Designing a minibinder for a cowpea RING-type E3 ubiquitin transferase

The target is a RING-type E3 ubiquitin transferase from Vigna unguiculata: MATLSKISHYYHRVRIDDEVNVKVSDILRINVTITIRYIHSTNNIERSTLLKRSMLISSQNFIKNNQNFLRSFMFDPCCSKYFIPEIVDVMSKEIVNKSMNILEFCCDPMSIDSEDPISLNLDIMLDIIPTLFLRMEKNCSICMEDFRYEESERLSSLSCDHVFHRQCIVKWLKIRHTCPLCRCPV

The starting binder is: MSKIEKLKEEIRKEGLKVEQPNPSQLFLPIELPSGAVFKLIVVEKPEKVFFAVSPDDDYAEDLTDEEIEELIKILQKYMEKYIEIVKQ

Backbone model:
């Protein structure tokens, strides 16, 4: 019996409006989007936005405090259940490295001396794809109907991490006190 | 030898360069048929394993549905190798 019931993978990308040298006085508008993608079959991929948030930060403050800033989005209650600290650490470091490369901060204080601060959009997109979750539990084993993750369908997981429709597992547990799939006590 | 170290050795048998930055993590390169390149990150916990991918391109674009499907196939390959090790 496999002990792996929740496997997710994460994909990110970082974009900026223009590829320009950024002054420390410039203002960044950080746009963070965290999306979960459900793969129901080879030809059916659904997307749902877990978090979409914007914040203004000076380039100087972003340089000083970027990793903690990004971590706060991943620990938001809307999406925190899809992350563990180790993934947050790795992903935030990767996103920061890409952001710093793309922004190409100007380190010479004498290179730009007459220009007003500009505002730049930095788009950070993070996708969560719960591959094992979809592969192992695309339908409820009690009713054999597919899960409809986007429709506010009430799902319940047991301590063994197997997932069922709430109404199905409630009925099942009135009769049996074990998981329908692995028979672990509930 | 830990389960993740056994996975590392199986990957090395395929000729791929795999790094283990700490006892519970592996980093390895992957490439899609489209030419898109990623760093695959495996994180092992006592009863769970997590996979993350980081594009190597600083200006990575959205993956097409075909690229997502190919990425999933690669992830499933390594997941199956890990599961076989766990069953031993």
């Amino acid at each position: 019996m496999a002990t792996l019931s929740k496997i997710s993978h994460y994909y990110h990308r970082v974009r900026i409006d223009d590829e320009v040298n950024v002054k420390v006085s410039d203002i960044l508008r950080i746009n963070v989007t965290i999306t979960i993608r459900y793969i129901h079959s080879t030809n059916n991929i659904e997307r749902s936005t877990l978090l979409k948030r914007s914040m203004l930060i000076s380039s100087q403050n972003f340089i000083k405090n970027n990793q903690n800033f990004l971590r706060s989005f991943m620990f938001d209650p809307c999406c925190s259940k899809y992350f563990i600290p180790e993934i947050v650490d790795v992903m935030s470091k990767e996103i920061v490295n890409k952001s710093m490369n793309i922004l190409e901060f100007c380190c010479d204080p004498m290179s730009i001396d007459s220009e007003d601060p500009i505002s730049l959009n930095l788009d950070i997109m993070l996708d969560i794809i719960p591959t094992l979750f979809l592969r192992m539990e695309k339908n409820c084993s009690i009713c054999m109907e597919d899960f409809r993750y986007e429709e506010s369908e009430r799902l319940s997981s047991l301590s063994c991490d197997h997932v069922f429709h709430r109404q199905c597992i409630v009925k099942w547990l009135k009769i049996r006190h074990t998981c329908p799939l692995c028979r672990c006590p509930v | 030898m830990s389960k993740i170290e056994k996975l590392k050795e199986e990957i090395r048998k395929e000729g791929l360069k795999v790094e283990q930055p700490n006892p519970s993590q592996l980093f390895l390169p992957i490439e899609l048929p489209s030419g898109a390149v990623f760093k695959l990150i495996v994180v092992e916990k006592p009863e769970k394993v997590f996979f993350a991918v980081s594009p190597d391109d600083d200006y990575a674009e959205d993956l097409t549905d075909e690229e997502i499907e190919e990425l999933i196939k690669i992830l499933q390959k390594y997941m199956e190798k890990y599961i076989e090790i766990v069953k031993q």

Every structure and binding effect described here is a computed prediction, not a measurement.

1. The first candidate carries Val86Ser, in the binder's second helix, where the valine only grazes target Thr3. Predicted affinity is essentially unchanged, so the starting design stays. The serine finds no lasting partner, suggesting that this peripheral position contributes little.

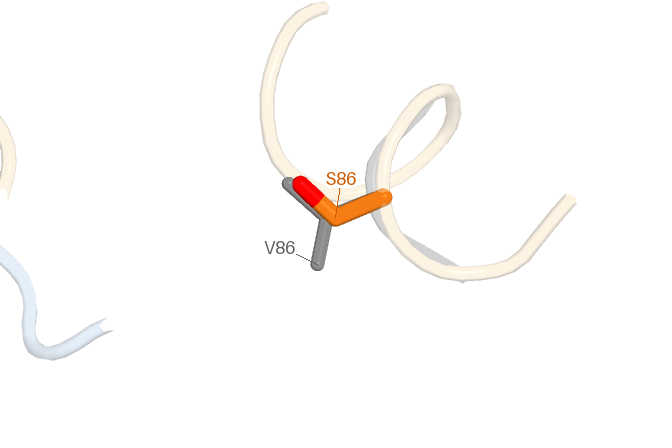
Val86Ser, with the old binder laid onto the new pose and no target residue near enough to draw; close-ups show old side chains in gray, new ones in orange and target residues in blue. Throughout, dashed lines are the polar contacts of just the one model drawn; the description keeps to bonds found in a majority of the models.

2. Glu61Val/Leu63Tyr/Glu69Asp alters a binder loop and the second helix. Glu61 makes a backbone hydrogen bond to target Tyr11, Leu63 rests against that tyrosine, and Glu69 touches target Thr42. Predicted binding is weaker, and the replacements are dropped. The binder cannot be placed reliably, so there are no new contacts to show which change is responsible.

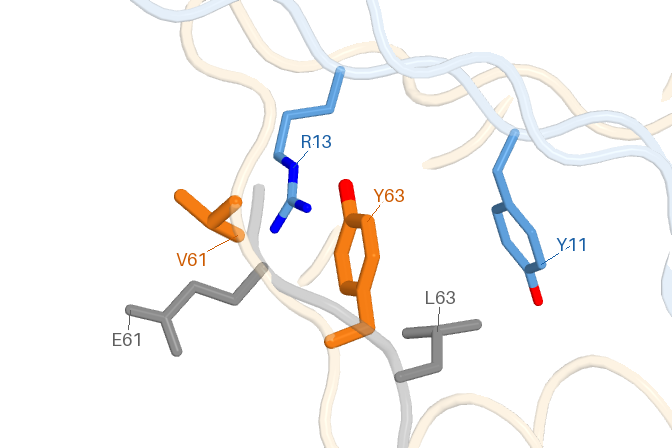
Glu61Val and Leu63Tyr, with target Tyr11 and Arg13.

3. Leu63Glu puts a charge in place of the loop leucine that lies against target Tyr11. The candidate is about level by the score and is not kept. Glu63 only brushes target Arg13, and binder Glu61 loses its hydrogen bond to Tyr11. Neither original contact seems essential here.

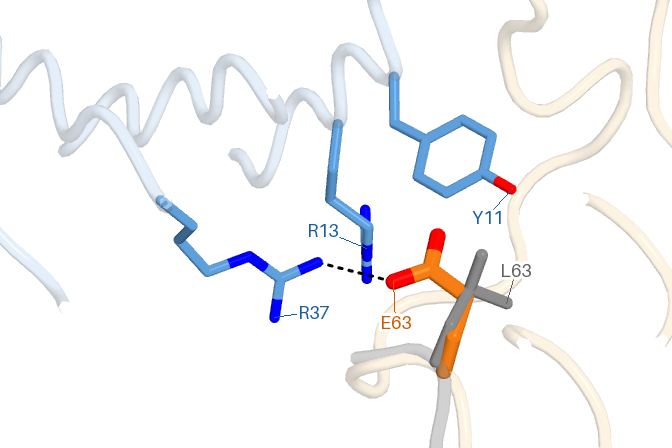
Leu63Glu, with target Tyr11, Arg13 and Arg37.

4. Next comes Phe50Met/Leu71Trp. Phe50, on the binder's third strand, sits against target Ile84 and Ile87, while Leu71, in the second helix, scarcely reaches target His9. Predicted affinity falls, and both are discarded. No dependable pose emerges. Methionine may cover the isoleucines less well than a flat ring, or tryptophan may be too bulky.

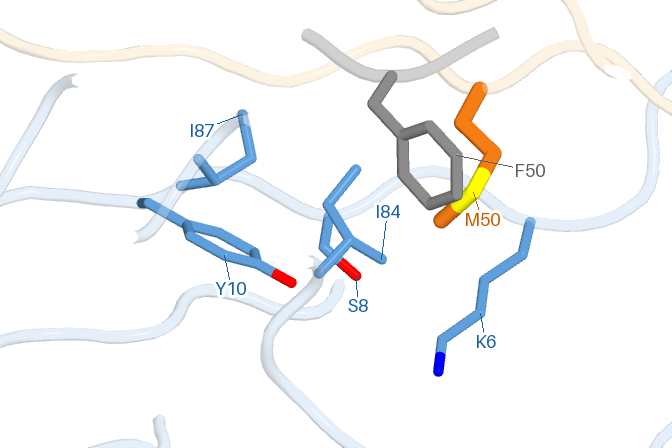
Phe50Met, with target Lys6, Ser8, Tyr10, Ile84 and Ile87.

5. Phe51Leu changes a third-strand residue that contacts target Ile7 and forms a backbone hydrogen bond with target Ser8. Predicted binding is stronger, making this the best design so far. Leucine keeps the hydrogen bond but gives up Ile7, so the contacts do not explain the gain. A smaller hydrophobic side chain may fit more easily where the binder and target strands meet.

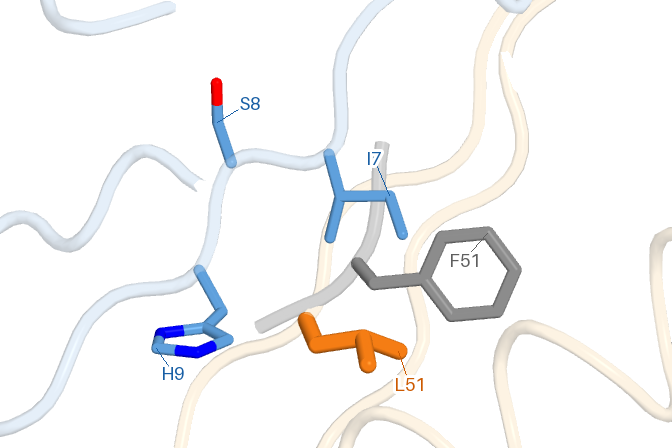
Phe51Leu, with target Ile7, Ser8 and His9.

6. Ile72Val/Gln76Asp modifies the second helix, where Ile72 touches target Ile39 and Gln76 has no consistent partner. Predicted affinity rises, and both replacements are carried forward. Val72 meets target Ile39 and Ile129, and Asp76 hydrogen-bonds to target His9. Elsewhere, binder Ile41, Asp58 and Tyr59 gain contacts with target Glu94, Asn101 and Ile102, respectively. A snugger hydrophobic fit and a new polar anchor could both help, but their effects cannot be separated.

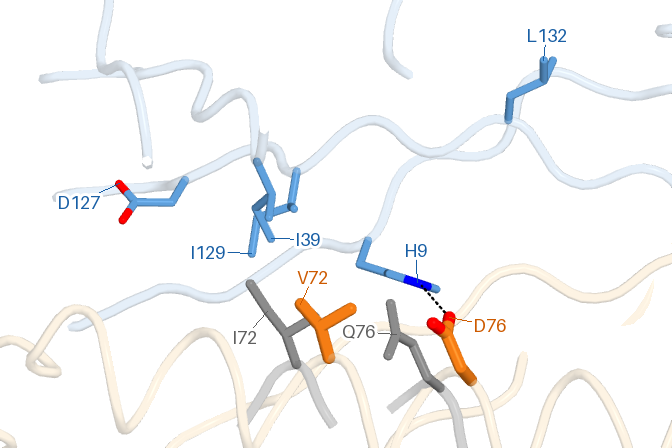
Ile72Val and Gln76Asp, with target His9, Ile39, Asp127, Ile129 and Leu132.

7. In Pro46Thr/Ala52Asp/Pro55Asp, the first site is a loop residue with no stable target contact. On the third strand, Ala52 touches target Tyr10, while Pro55 lies against target His12 and Arg13 and hydrogen-bonds through its backbone to target Lys98. The candidate is superior by the score and becomes the best design so far.

Thr46 still has no partner. Asp52 keeps Tyr10, reaches target Met91 and hydrogen-bonds to His12. Asp55 keeps the Lys98 bond and adds a hydrogen bond to target Tyr11 and a salt bridge with target Arg15. Binder Val53 gains a backbone bond to His12, although binder Ser54 loses target Glu94 and binder Asp58 loses its salt bridge with Lys98. Longer strand pairing and acids near basic residues plausibly help, but no single replacement can take the credit.

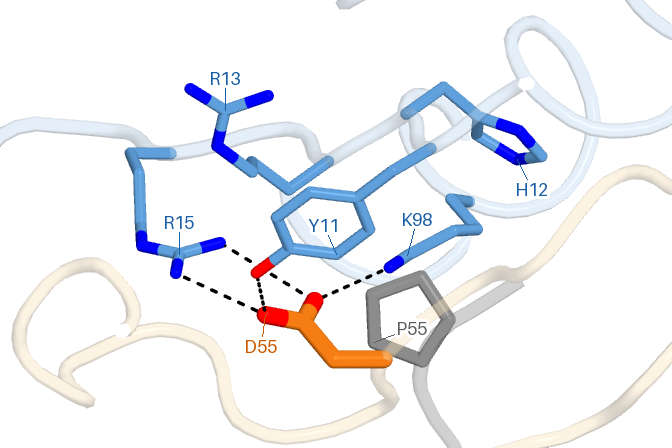
Pro55Asp, with target Tyr11, His12, Arg13, Arg15 and Lys98.

8. Phe38Trp enlarges the second-strand ring that rests on target Tyr11. Predicted affinity falls sharply, so phenylalanine stays. The model finds no trustworthy binding arrangement, possibly because the larger indole does not fit beside the tyrosine.

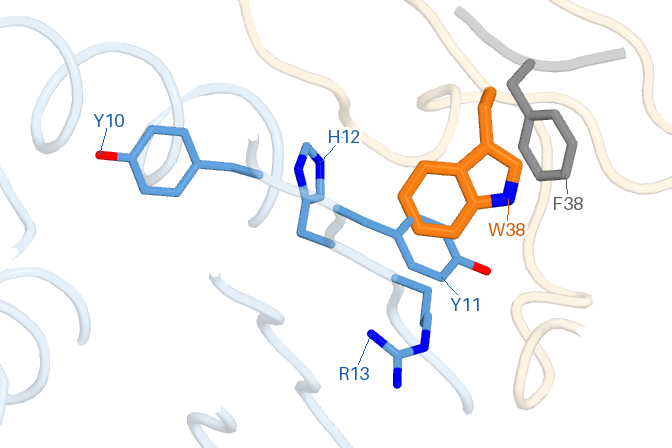
Phe38Trp, with the variant laid onto the earlier design's pose beside target Tyr10, Tyr11, His12 and Arg13.

9. Asp65Tyr replaces a second-helix residue that touches target Ile45 and forms a salt bridge with target Arg47. Predicted binding is much weaker, and the aspartate is retained. The pose becomes uncertain. Tyrosine removes the charge and adds bulk at a site that probably suits a short acid.

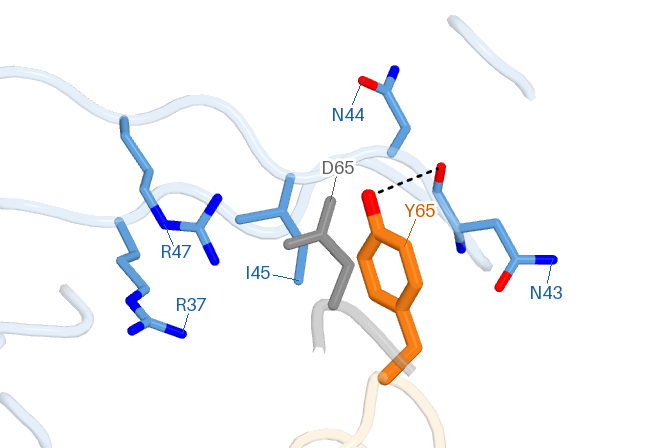
Asp65Tyr, with target Arg37, Asn43, Asn44, Ile45 and Arg47.

10. This candidate combines Leu51Ser/Leu75Tyr/Glu80Thr. In the best design so far, both leucines contact target His9, Leu51 pairs through its backbone with target Tyr10, and Glu80 leans on target Phe133. The result is far inferior by the score and is set aside. Ser51 and Tyr75 only skim the target, Thr80 has no steady partner, and binder Phe50 loses target Ile84. Binder Asp52 also ends up near the like charge of target Glu94. Looser packing around His9 and that repulsion may both contribute.

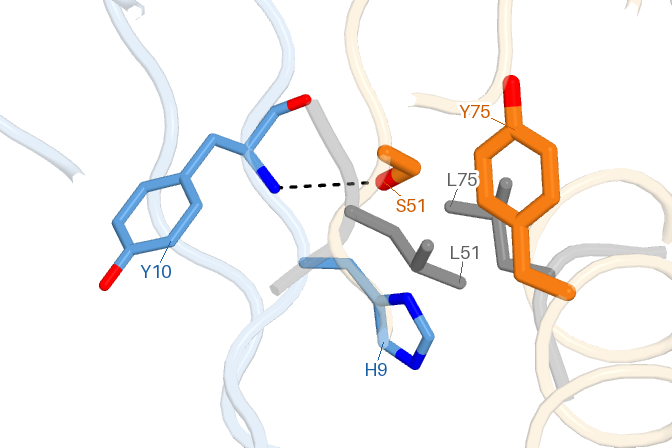
Leu51Ser and Leu75Tyr, with target His9 and Tyr10.

11. Gln25Tyr alters a first-strand residue that touches target Val90. Predicted affinity drops, and glutamine stays. The tyrosine makes no lasting contact, and binder Ile83 loses target Phe133. A rigid ring may be unable to settle where the flexible glutamine does.

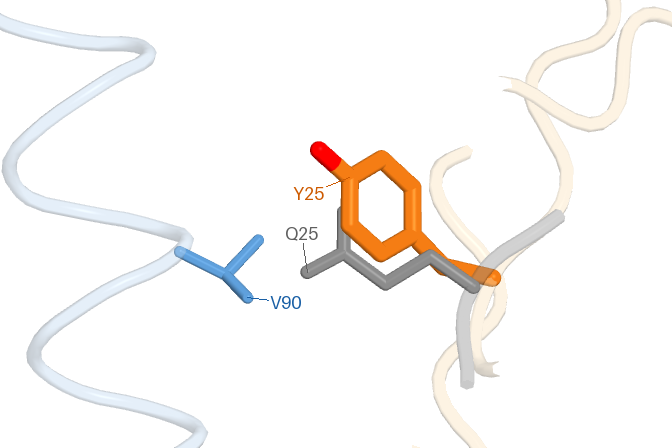
Gln25Tyr, with target Val90.

12. Lys48Asn/Asp52Ala/Asp55Pro changes a lysine that grazes target Asp161 and restores two starting residues. Asp52 contacts target Tyr10, His12 and Met91, and Asp55 contacts target Tyr11, Arg15 and Lys98. Predicted binding holds about steady, and the candidate is not adopted. Asn48 hydrogen-bonds to target Arg135, Ala52 keeps only Met91, and Pro55 returns to target His12 and Arg13 while keeping Lys98. Either Asn48 offsets the loss of the aspartates, or they matter less than their contacts suggest.

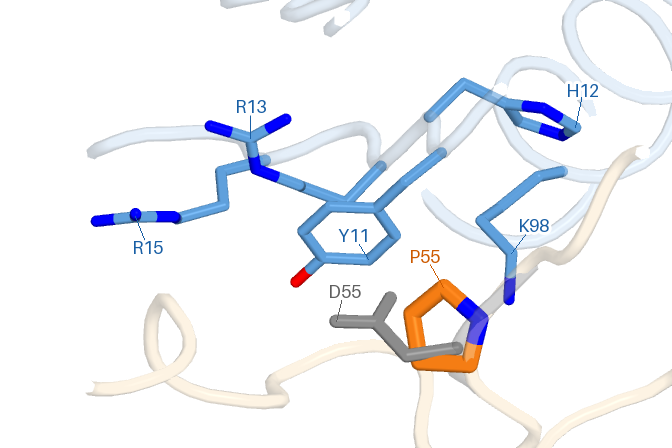
Asp55Pro, with target Tyr11, His12, Arg13, Arg15 and Lys98.

13. Lys48Glu/Phe50Leu reverses the charge near target Asp161 and shrinks the side chain covering target Ile84 and Ile87. Predicted affinity falls steeply, and neither is kept. Glu48 just reaches target Ser5, and Leu50 still touches both isoleucines. However, binder Leu51 and Asp52 lose their contacts with target Tyr10, and binder Val43 loses Ile87. Either replacement could be disturbing the strand pairing.

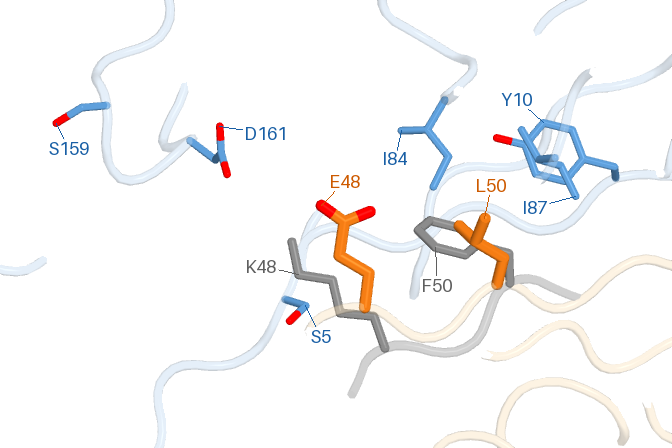
Phe50Leu and Lys48Glu, with target Ser5, Tyr10, Ile84, Ile87, Ser159 and Asp161.

14. Phe50Met/Leu63Asp changes the ring on target Ile84 and Ile87 and the leucine on target Tyr11. By the score it is much inferior, so it is dropped. Asp63 still touches Tyr11 and adds a hydrogen bond, but Met50 has no stable contact, and binder Lys45 loses Ile84. Since an acid at 63 was tolerated in an earlier design, losing Phe50 is the likelier cause, though it is not tested alone.

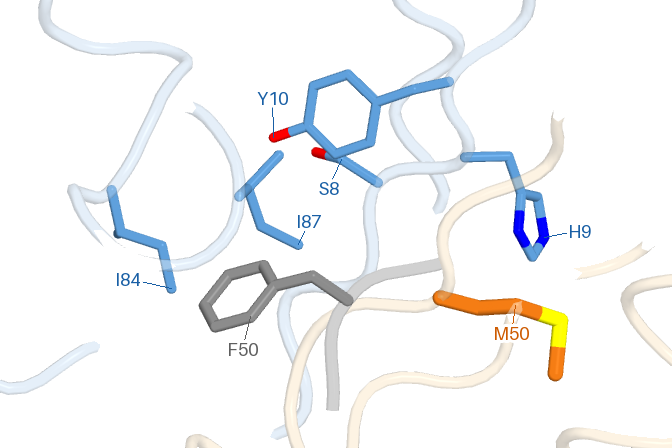
Phe50Met, with target Ser8, His9, Tyr10, Ile84 and Ile87.

15. Leu63Val/Asp65Glu shortens the residue on target Tyr11 and lengthens the acid that meets target Ile45 and Arg47. Predicted binding is far weaker, and both are rejected. Val63 keeps Tyr11, and Glu65 keeps the salt bridge but loses Ile45. Target Arg15 trades binder Asp55 for binder Asp62, and binder Glu69 loses target Thr42. Charge alone may not be enough at 65, although the valine could share the blame.

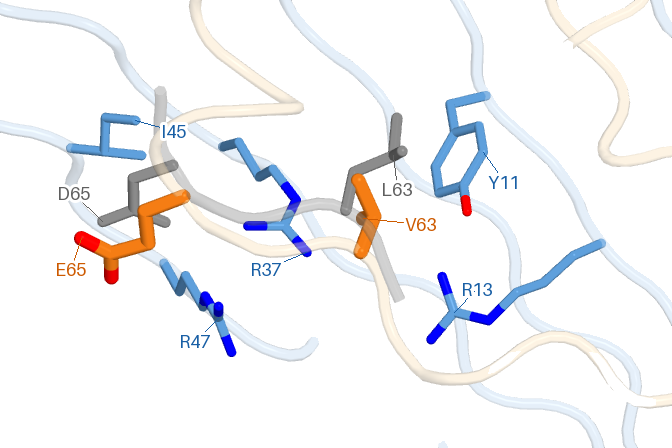
Asp65Glu and Leu63Val, with target Tyr11, Arg13, Arg37, Ile45 and Arg47.

The best design overall is candidate 7, which carries Pro46Thr/Phe51Leu/Ala52Asp/Pro55Asp/Ile72Val/Gln76Asp. Its modelled interface is confident, and its predicted binding is far stronger than that of the starting design.

Its sequence is: MSKIEKLKEEIRKEGLKVEQPNPSQLFLPIELPSGAVFKLIVVEKTEKVFLDVSDDDDYAEDLTDEEIEELVKILDKYMEKYIEIVKQ

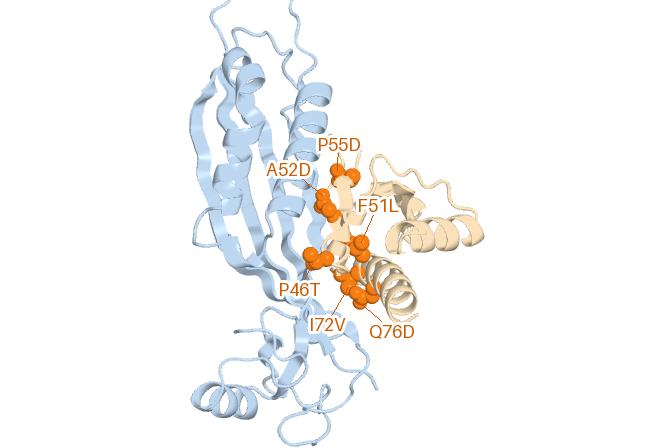
The final complex, with the target in pale blue, the binder in pale orange and side chains that differ from the start as orange spheres.

The predictions favor a binder whose third strand pairs with the target's backbone at Tyr10 and His12, through binder Leu51 and Val53. Around that pairing, they favor closely fitting hydrophobic side chains: binder Phe38 on target Tyr11, Phe50 on target Ile84 and Ile87, and leucine rather than phenylalanine at 51, beside target His9. Binder Gln25 is preferred to tyrosine at target Val90.

In the binder's second helix, the predictions favor a short acid at 65, facing target Ile45 and Arg47, and the combination of Val72 on target Ile39 and Ile129 with Asp76 on target His9. Binder Asp52 and Asp55 suit target His12 and Arg15 but appear replaceable, and binder positions 63 and 86 tolerate some change. The changes to avoid are added aromatic bulk at binder positions 25, 38 or 65 and, on evidence from combined replacements only, removing the ring at 50 or loosening the leucine packing around target His9.